# Designing a minibinder against Dyadobacter adenylyl-sulfate kinase

The target is adenylyl-sulfate kinase from Dyadobacter.

Target sequence: MKAHQKGMVVWLLGHSGAGKSTLAQMVARQLETDGYRTLSLDGDVVRAGMNSDLGFSDADRLENIRRVAELCKILLEKDLIVICSFITPMQSHRDLLRQTLGDRYLEIYLECPISICEQRDVKGLYRKARNHEIENFTGIGSGFEVPLHPDLIVPTALWQLEECAGQIYRLAISTQS

Starting binder sequence: SRQQILIYAEVFLSSDGKENKILYAYLAFNGLAEEYLKALKEYDPEEYEEVKKIFEELKKEFEQ

Structure prediction before any mutation:
Amino acid sequence: MKAHQKGMVVWLLGHSGAGKSTLAQMVARQLETDGYRTLSLDGDVVRAGMNSDLGFSDADRLENIRRVAELCKILLEKDLIVICSFITPMQSHRDLLRQTLGDRYLEIYLECPISICEQRDVKGLYRKARNHEIENFTGIGSGFEVPLHPDLIVPTALWQLEECAGQIYRLAISTQS
Amino acid sequence: SRQQILIYAEVFLSSDGKENKILYAYLAFNGLAEEYLKALKEYDPEEYEEVKKIFEELKKEFEQ
Repeated sequence: MKAHQKGMVVWLLGHSGAGKSTLAQMVARQLETDGYRTLSLDGDVVRAGMNSDLGFSDADRLENIRRVAELCKILLEKDLIVICSFITPMQSHRDLLRQTLGDRYLEIYLECPISICEQRDVKGLYRKARNHEIENFTGIGSGFEVPLHPDLIVPTALWQLEECAGQIYRLAISTQS
Repeated sequence: SRQQILIYAEVFLSSDGKENKILYAYLAFNGLAEEYLKALKEYDPEEYEEVKKIFEELKKEFEQ
């Protein structure tokens, strides 16, 4: 019997097209069905609110992560399970998250080689980048550093989404015993 | 989801002014504040009225 839930941040990171938003929604739904209180924070919304090509430095991108981390701290004080879906391409972003959130931060790497994401081209974004419709497309011309010590690697190129969500869910629940 | 909309309201109503500034800034910076209030009004009009007052106060502070 669970007396109360423990605040945790479940941070999904990876390339565009790796499945972050879909898996975040699936995991949130599974946790809600089991009676956990969750909130979701989605990097696609943040990206739409910022012009990533011009006027925004690496410092601005890091500041946005810092602000999300501070929001996560507030939510952790309410013992919420916070599910985050952000590309988070640089180790400095992840270092900031771990420094800010400590042992309440679970780093989940959605592993999908960019060649496979491009081959699938689910949203047509890679094709548009090759046709000059999108300049400086993230994940082709910009760096992505493979995480050094993720808490879980989920190979979305190899597994069905249900299995991927199940592994993330089980890790999240393991923090609640 | 409906549960998450209601959990945000609980957070706003149980947090202090400093914490609420951060949470509101996140919503407003990402263009979500009005969309969130619209959803909350649909799901729980009583909580909507309470949270709306908090948002109106915070909006004035950011416009200063």

All structures and effects described here come from computational prediction of the interface, not from measurement.

## 1. I7F+V11E+I22F

Problem: Binder Ile7 packs against target Arg37, Leu39 and Leu80, Val11 against Leu75 and Lys78, and Ile22 against Leu71 and Ile74. How does I7F+V11E+I22F fare?

Solution: The mutant is predicted to be severely damaging, with no reliable binding pose. Bulky rings or a charge may disrupt this largely nonpolar packing.

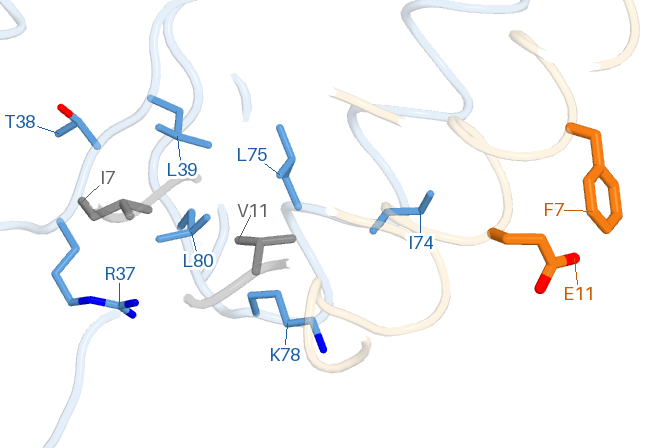
I7F and V11E overlaid on the earlier pose near target Leu39, Leu75 and Lys78, with old side chains gray, new ones orange and target residues blue. Here and below, any dashes link polar atoms that lie close in one sampled model; only those that persist from model to model count as bonds in the text.

## 2. L23Q+A39E+E47M

Problem: Binder Leu23 rests on target Leu71, while Ala39 and Glu47 make no steady contact. What does L23Q+A39E+E47M do?

Solution: It is predicted to be damaging, and its placement becomes uncertain. Polar glutamine against leucine is the likeliest cause, though untested alone.

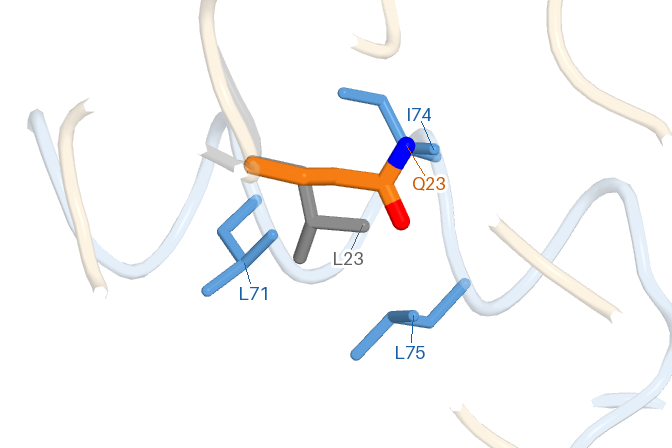
L23Q beside target Leu71, Ile74 and Leu75.

## 3. Y8F+L32M

Problem: Binder Tyr8 packs on target Leu39, and Leu32 on Val45. What follows from Y8F+L32M?

Solution: The pair is predicted to be advantageous and becomes the best design so far. Both contacts persist. Shedding the hydroxyl may suit nonpolar Leu39, but the flexible methionine could also be responsible.

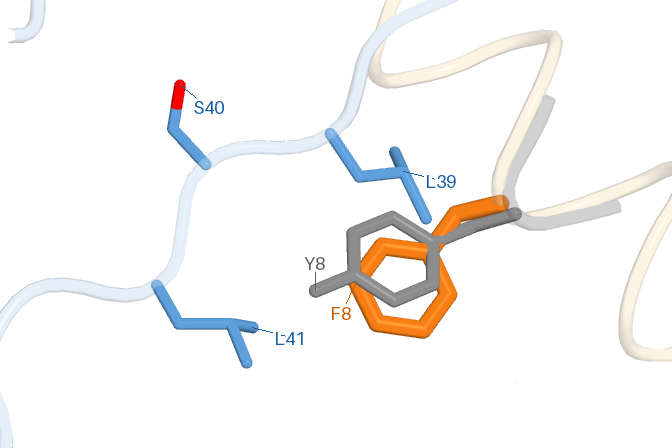
Y8F beside target Leu39, Ser40 and Leu41.

## 4. Q4V+I22V+F29Y

Problem: Binder Gln4 packs along target Thr38, Leu39 and Ser40, hydrogen bonding to Thr38 and Ser40. Ile22 touches Glu70, Leu71 and Ile74, while Phe29 grazes Gly49 and Arg67. How does Q4V+I22V+F29Y compare?

Solution: Severe damage is predicted, and no convincing pose emerges. Valine cannot make glutamine's side-chain hydrogen bonds and offers less bulk than isoleucine; either could matter.

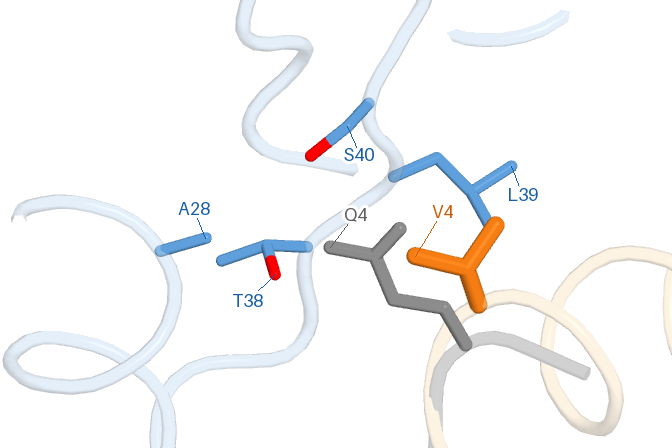
Q4V overlaid on the earlier pose near target Thr38, Leu39 and Ser40.

## 5. L23M

Problem: Binder Leu23, in the second helix, packs on target Leu71. What is the effect of L23M?

Solution: This substitution is predicted to be advantageous and is carried forward. Met23 touches the same leucine, so its longer, unbranched chain perhaps fits more comfortably.

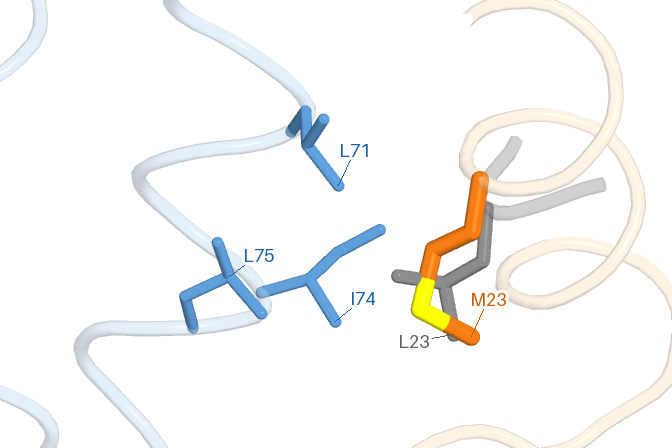
L23M beside target Leu71, Ile74 and Leu75.

## 6. Q4F+F29E

Problem: Binder Gln4 hydrogen bonds to target Thr38 and Ser40, and Phe29 now lies against Phe56. What happens with Q4F+F29E?

Solution: The mutant is predicted to be strongly damaging. Phe4 touches only Leu39, and binder Tyr26 loses its hydrogen bond to the target Asp42 backbone. Glu29 gains a salt bridge with Arg67 and binder Asn30 meets Val46, but these apparently cannot offset the losses.

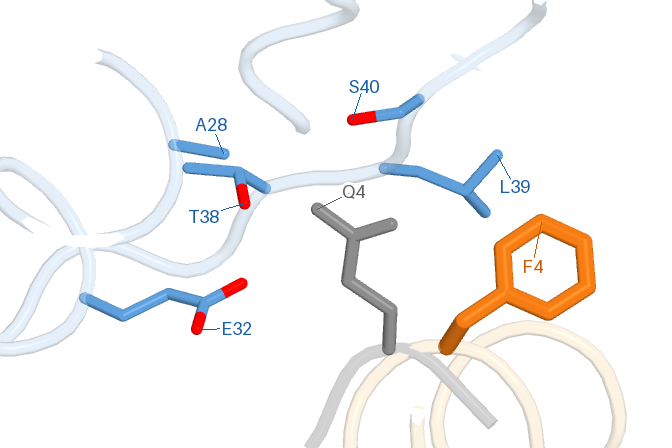
Q4F beside target Thr38, Leu39 and Ser40.

## 7. F8Q+E19S

Problem: Binder Phe8 packs on target Leu39, and Glu19 on Ile74, near the like-charged Glu77. How does F8Q+E19S fare?

Solution: It is predicted to be very damaging, leaving no dependable pose. Any relief of repulsion is probably outweighed by lost nonpolar packing.

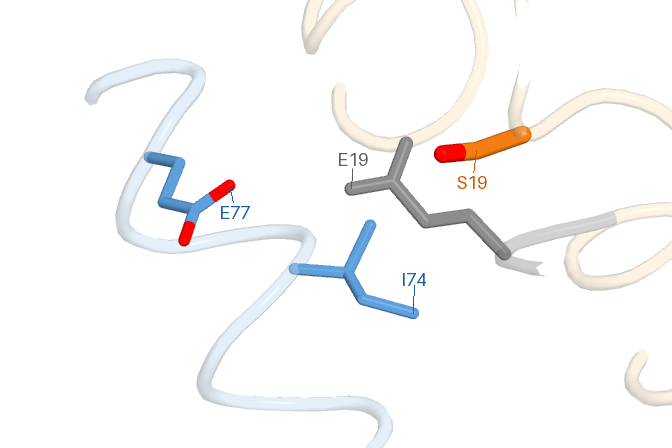
E19S overlaid on the earlier pose near target Ile74 and Glu77.

## 8. Q3N+N20Q+E47A

Problem: Binder Gln3 leans on target Glu32, while Asn20 and Glu47 have no steady partner. What does Q3N+N20Q+E47A do?

Solution: Together the substitutions are predicted to be advantageous, giving a new best design so far. Asn3 only brushes Glu32 and the others remain out of contact, so the contacts do not explain the gain.

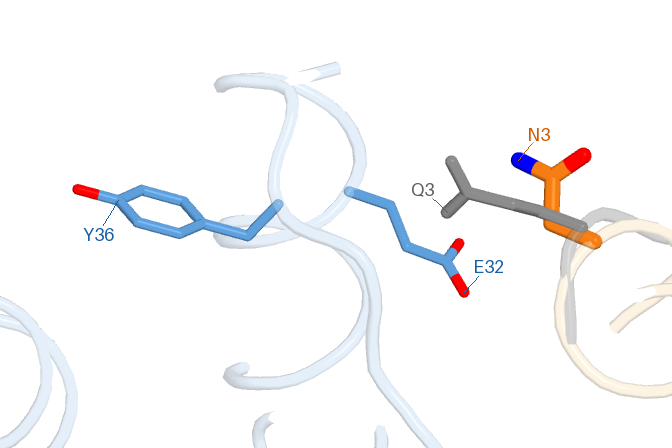
Q3N beside target Glu32 and Tyr36.

## 9. N3V+E35V

Problem: Binder Asn3 grazes target Glu32, and Glu35 grazes Arg47. What follows from N3V+E35V?

Solution: The pair is predicted to be tolerated, with no real gain, and is not kept. Val3 packs on Glu32, binder Ser1 loses its hydrogen bond there, and Val35 has no steady contact. These peripheral changes may cancel out.

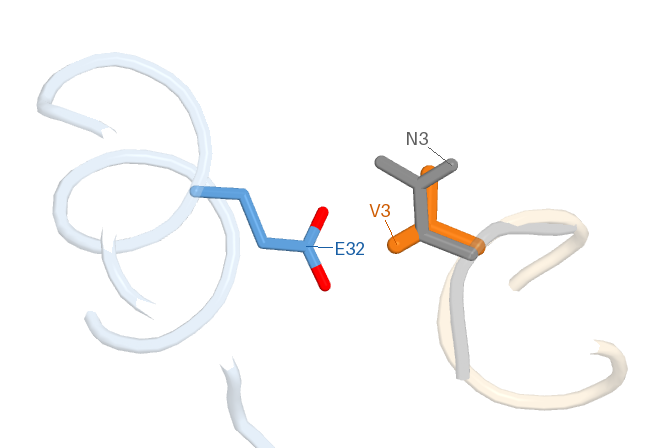
N3V beside target Glu32.

## 10. Q4H+E19D+E35D

Problem: Binder Gln4 hydrogen bonds to the side chain and backbone of target Ser40, Glu19 touches Ile74, and Glu35 brushes Arg47. How does Q4H+E19D+E35D compare?

Solution: The prediction is that it is damaging. His4 keeps the backbone bond but loses the side-chain bond and packing on Thr38. Asp19 retains its neighbours, and Asp35 has no steady contact. Binder Ser1 and Tyr26 lose hydrogen bonds and Ile22 leaves Leu71, suggesting a broader loosening.

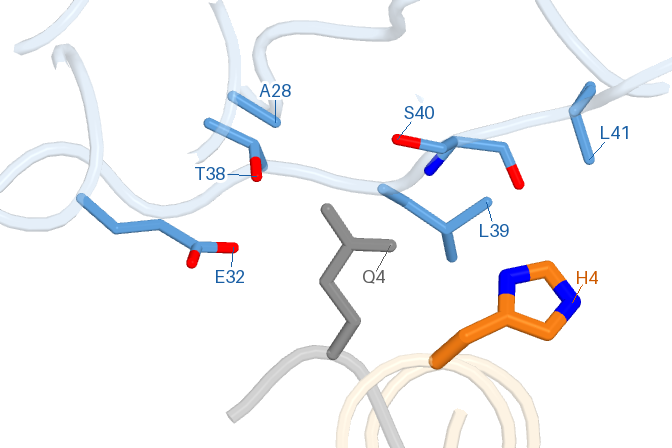
Q4H beside target Thr38, Leu39 and Ser40.

## 11. E50K

Problem: Binder Glu50, in the fourth helix, has no steady target contact. What is the effect of E50K?

Solution: The charge reversal is predicted to be neutral and is not adopted. Lys50 also lacks a partner, which probably explains the indifference.

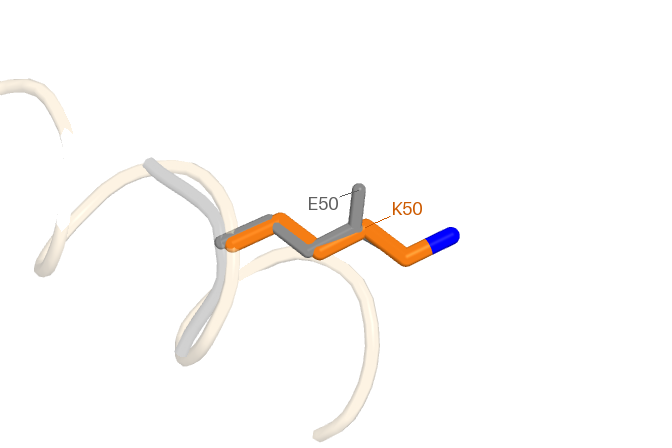
E50K, with no target residue close enough to draw.

## 12. E10K+E19D+M23V

Problem: Binder Glu10 forms a salt bridge with target Arg37, Glu19 touches Ile74, and Met23 touches Leu71. What happens with E10K+E19D+M23V?

Solution: This mutant is predicted to be severely damaging and cannot be placed reliably. Lysine may repel Arg37, and the shorter side chains may weaken packing.

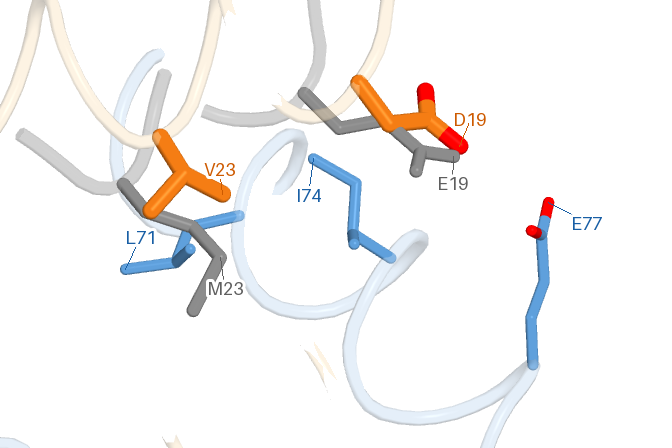
E19D and M23V beside target Leu71, Ile74 and Glu77.

## 13. M23Y+G31S+E35V

Problem: Binder Met23 packs on target Leu71, loop residue Gly31 has no steady contact, and Glu35 grazes Arg47. How does M23Y+G31S+E35V fare?

Solution: Heavy damage is predicted, with no trustworthy pose. Since E35V was tolerated in an earlier mutant, suspicion falls on tyrosine crowding Leu71 or serine straining the loop.

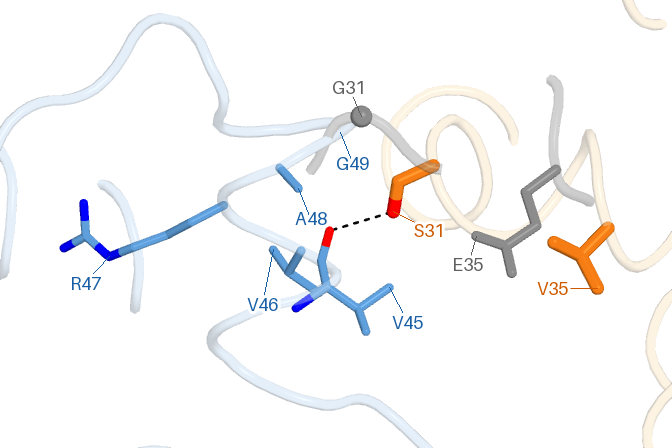
G31S and E35V near target Val45, Val46 and Arg47.

## 14. F8E

Problem: Binder Phe8, in the first helix, lies against target Leu39. What does F8E do?

Solution: On its own it is predicted to be severely damaging, and the pose becomes unreliable. A carboxylate is probably a poor substitute for a ring covering leucine.

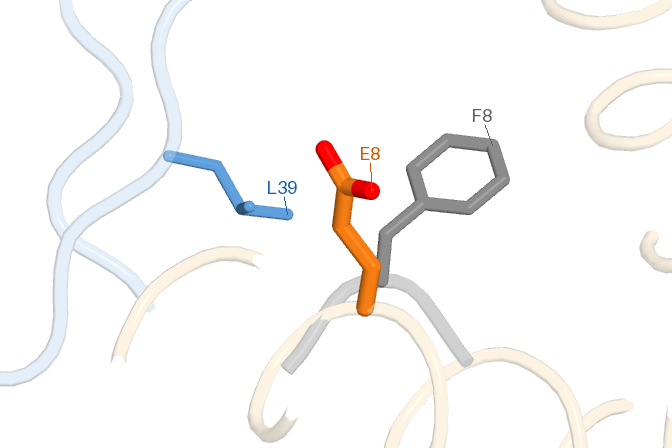
F8E beside target Leu39.

## 15. S14D

Problem: Binder Ser14 makes only glancing contact with target Lys78. What follows from S14D?

Solution: It is predicted to be tolerated, leaving the best design so far unchanged. Asp14 forms a salt bridge with Lys78, but water may screen a pair at the interface's edge.

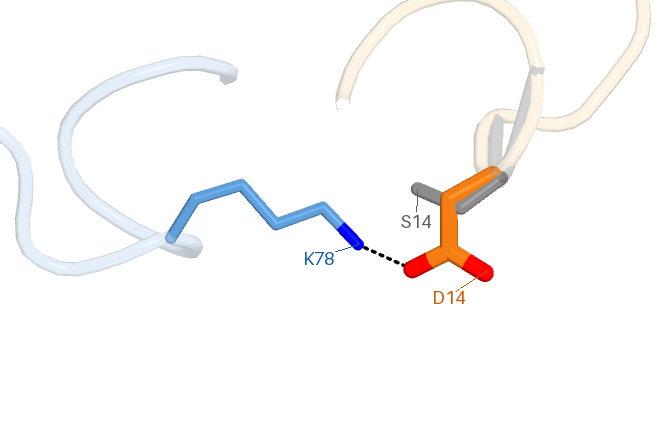
S14D beside target Lys78.

## 16. Q4L+V11Q+S14Q

Problem: Binder Gln4 hydrogen bonds to target Ser40, Val11 packs on Lys78, and Ser14 brushes that lysine. How does Q4L+V11Q+S14Q compare?

Solution: The combination is predicted to be highly damaging, and no clear pose survives. Leucine lacks the hydrogen-bonding amide, and Gln11 may disturb packing, though neither is isolated.

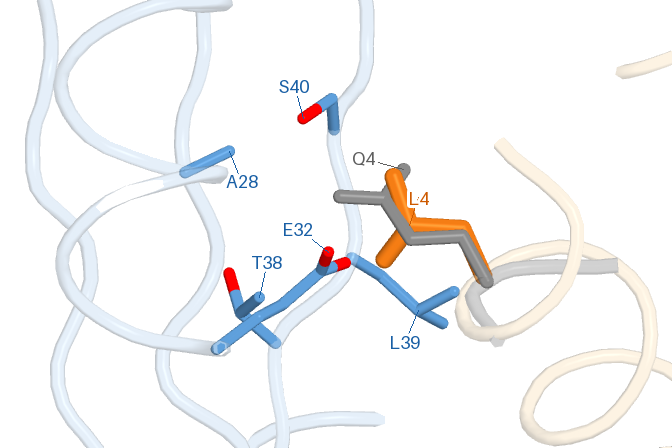
Q4L overlaid on the earlier pose near target Thr38, Leu39 and Ser40.

## 17. E10Y

Problem: Binder Glu10 pairs with target Arg37. What is the effect of E10Y?

Solution: The substitution is predicted to be damaging. Tyr10 finds no steady contact, so the lost salt bridge is the likely cause.

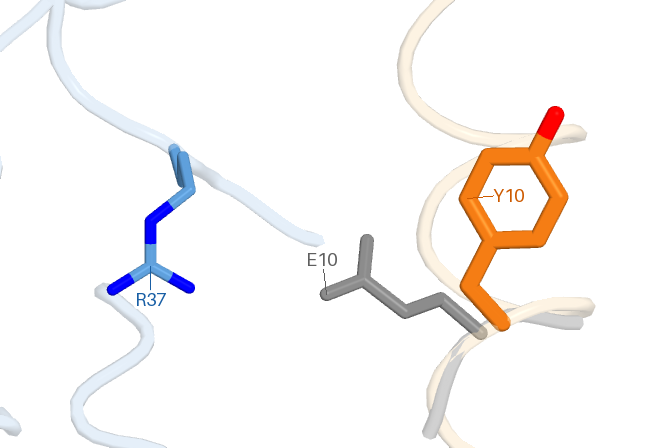
E10Y beside target Arg37.

## 18. F8K+E19R

Problem: Binder Phe8 covers target Leu39, and Glu19 touches Ile74 near Glu77. What happens with F8K+E19R?

Solution: The mutant is predicted to be severely damaging, without a credible pose. Arginine could complement Glu77, but a charge against Leu39 probably dominates, in line with F8E.

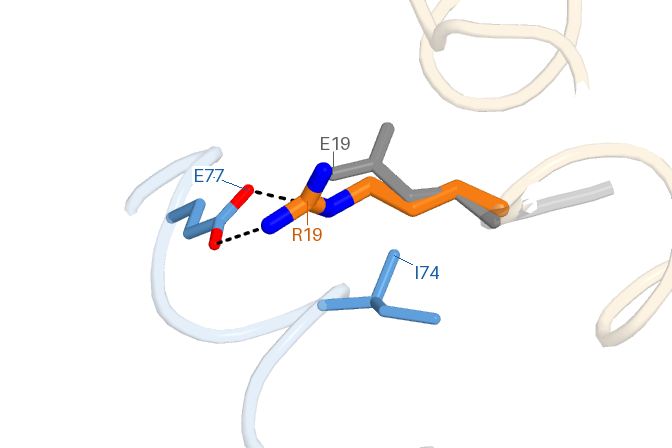
E19R beside target Ile74 and Glu77.

## The final design and what this target wants

The overall best is mutant 8, which carries Q3N+Y8F+N20Q+L23M+L32M+E47A. Its predicted interface is confident and far better than the starting one.

Final binder sequence: SRNQILIFAEVFLSSDGKEQKIMYAYLAFNGMAEEYLKALKEYDPEAYEEVKKIFEELKKEFEQ

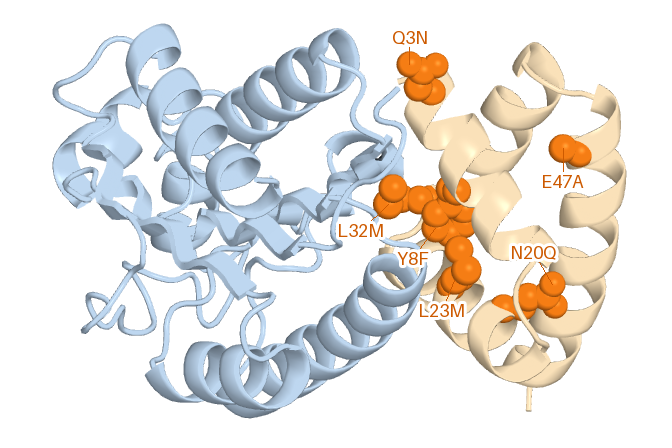
The final complex, with the target pale blue, the binder pale orange and side chains that differ from the start as orange spheres.

The predictions favor nonpolar packing from the binder's first two helices. Ile7 and Phe8 cover target Leu39, and Val11 rests on Lys78. Ile22, Met23 and Tyr26 gather around Leu71, with Tyr26 also hydrogen bonding to the Asp42 backbone. Position 8 appears to need a hydrophobic side chain such as phenylalanine, and position 23 does better with methionine than leucine.

Among polar contacts, the predictions favor binder Glu10 opposite target Arg37 and Gln4 bonded to Ser40. Every mutant replacing Gln4 does worse, although each carries other substitutions. The same holds for Glu19, which packs on Ile74 despite the nearby Glu77.

The predictions argue against polar or charged residues at position 8, against losing the acid at position 10 and, less certainly, against changing residues 7, 11 and 22 or placing glutamine, valine or tyrosine at 23. Binder positions 3, 14, 35 and 50 appear more forgiving, and an added salt bridge does not by itself improve predicted binding.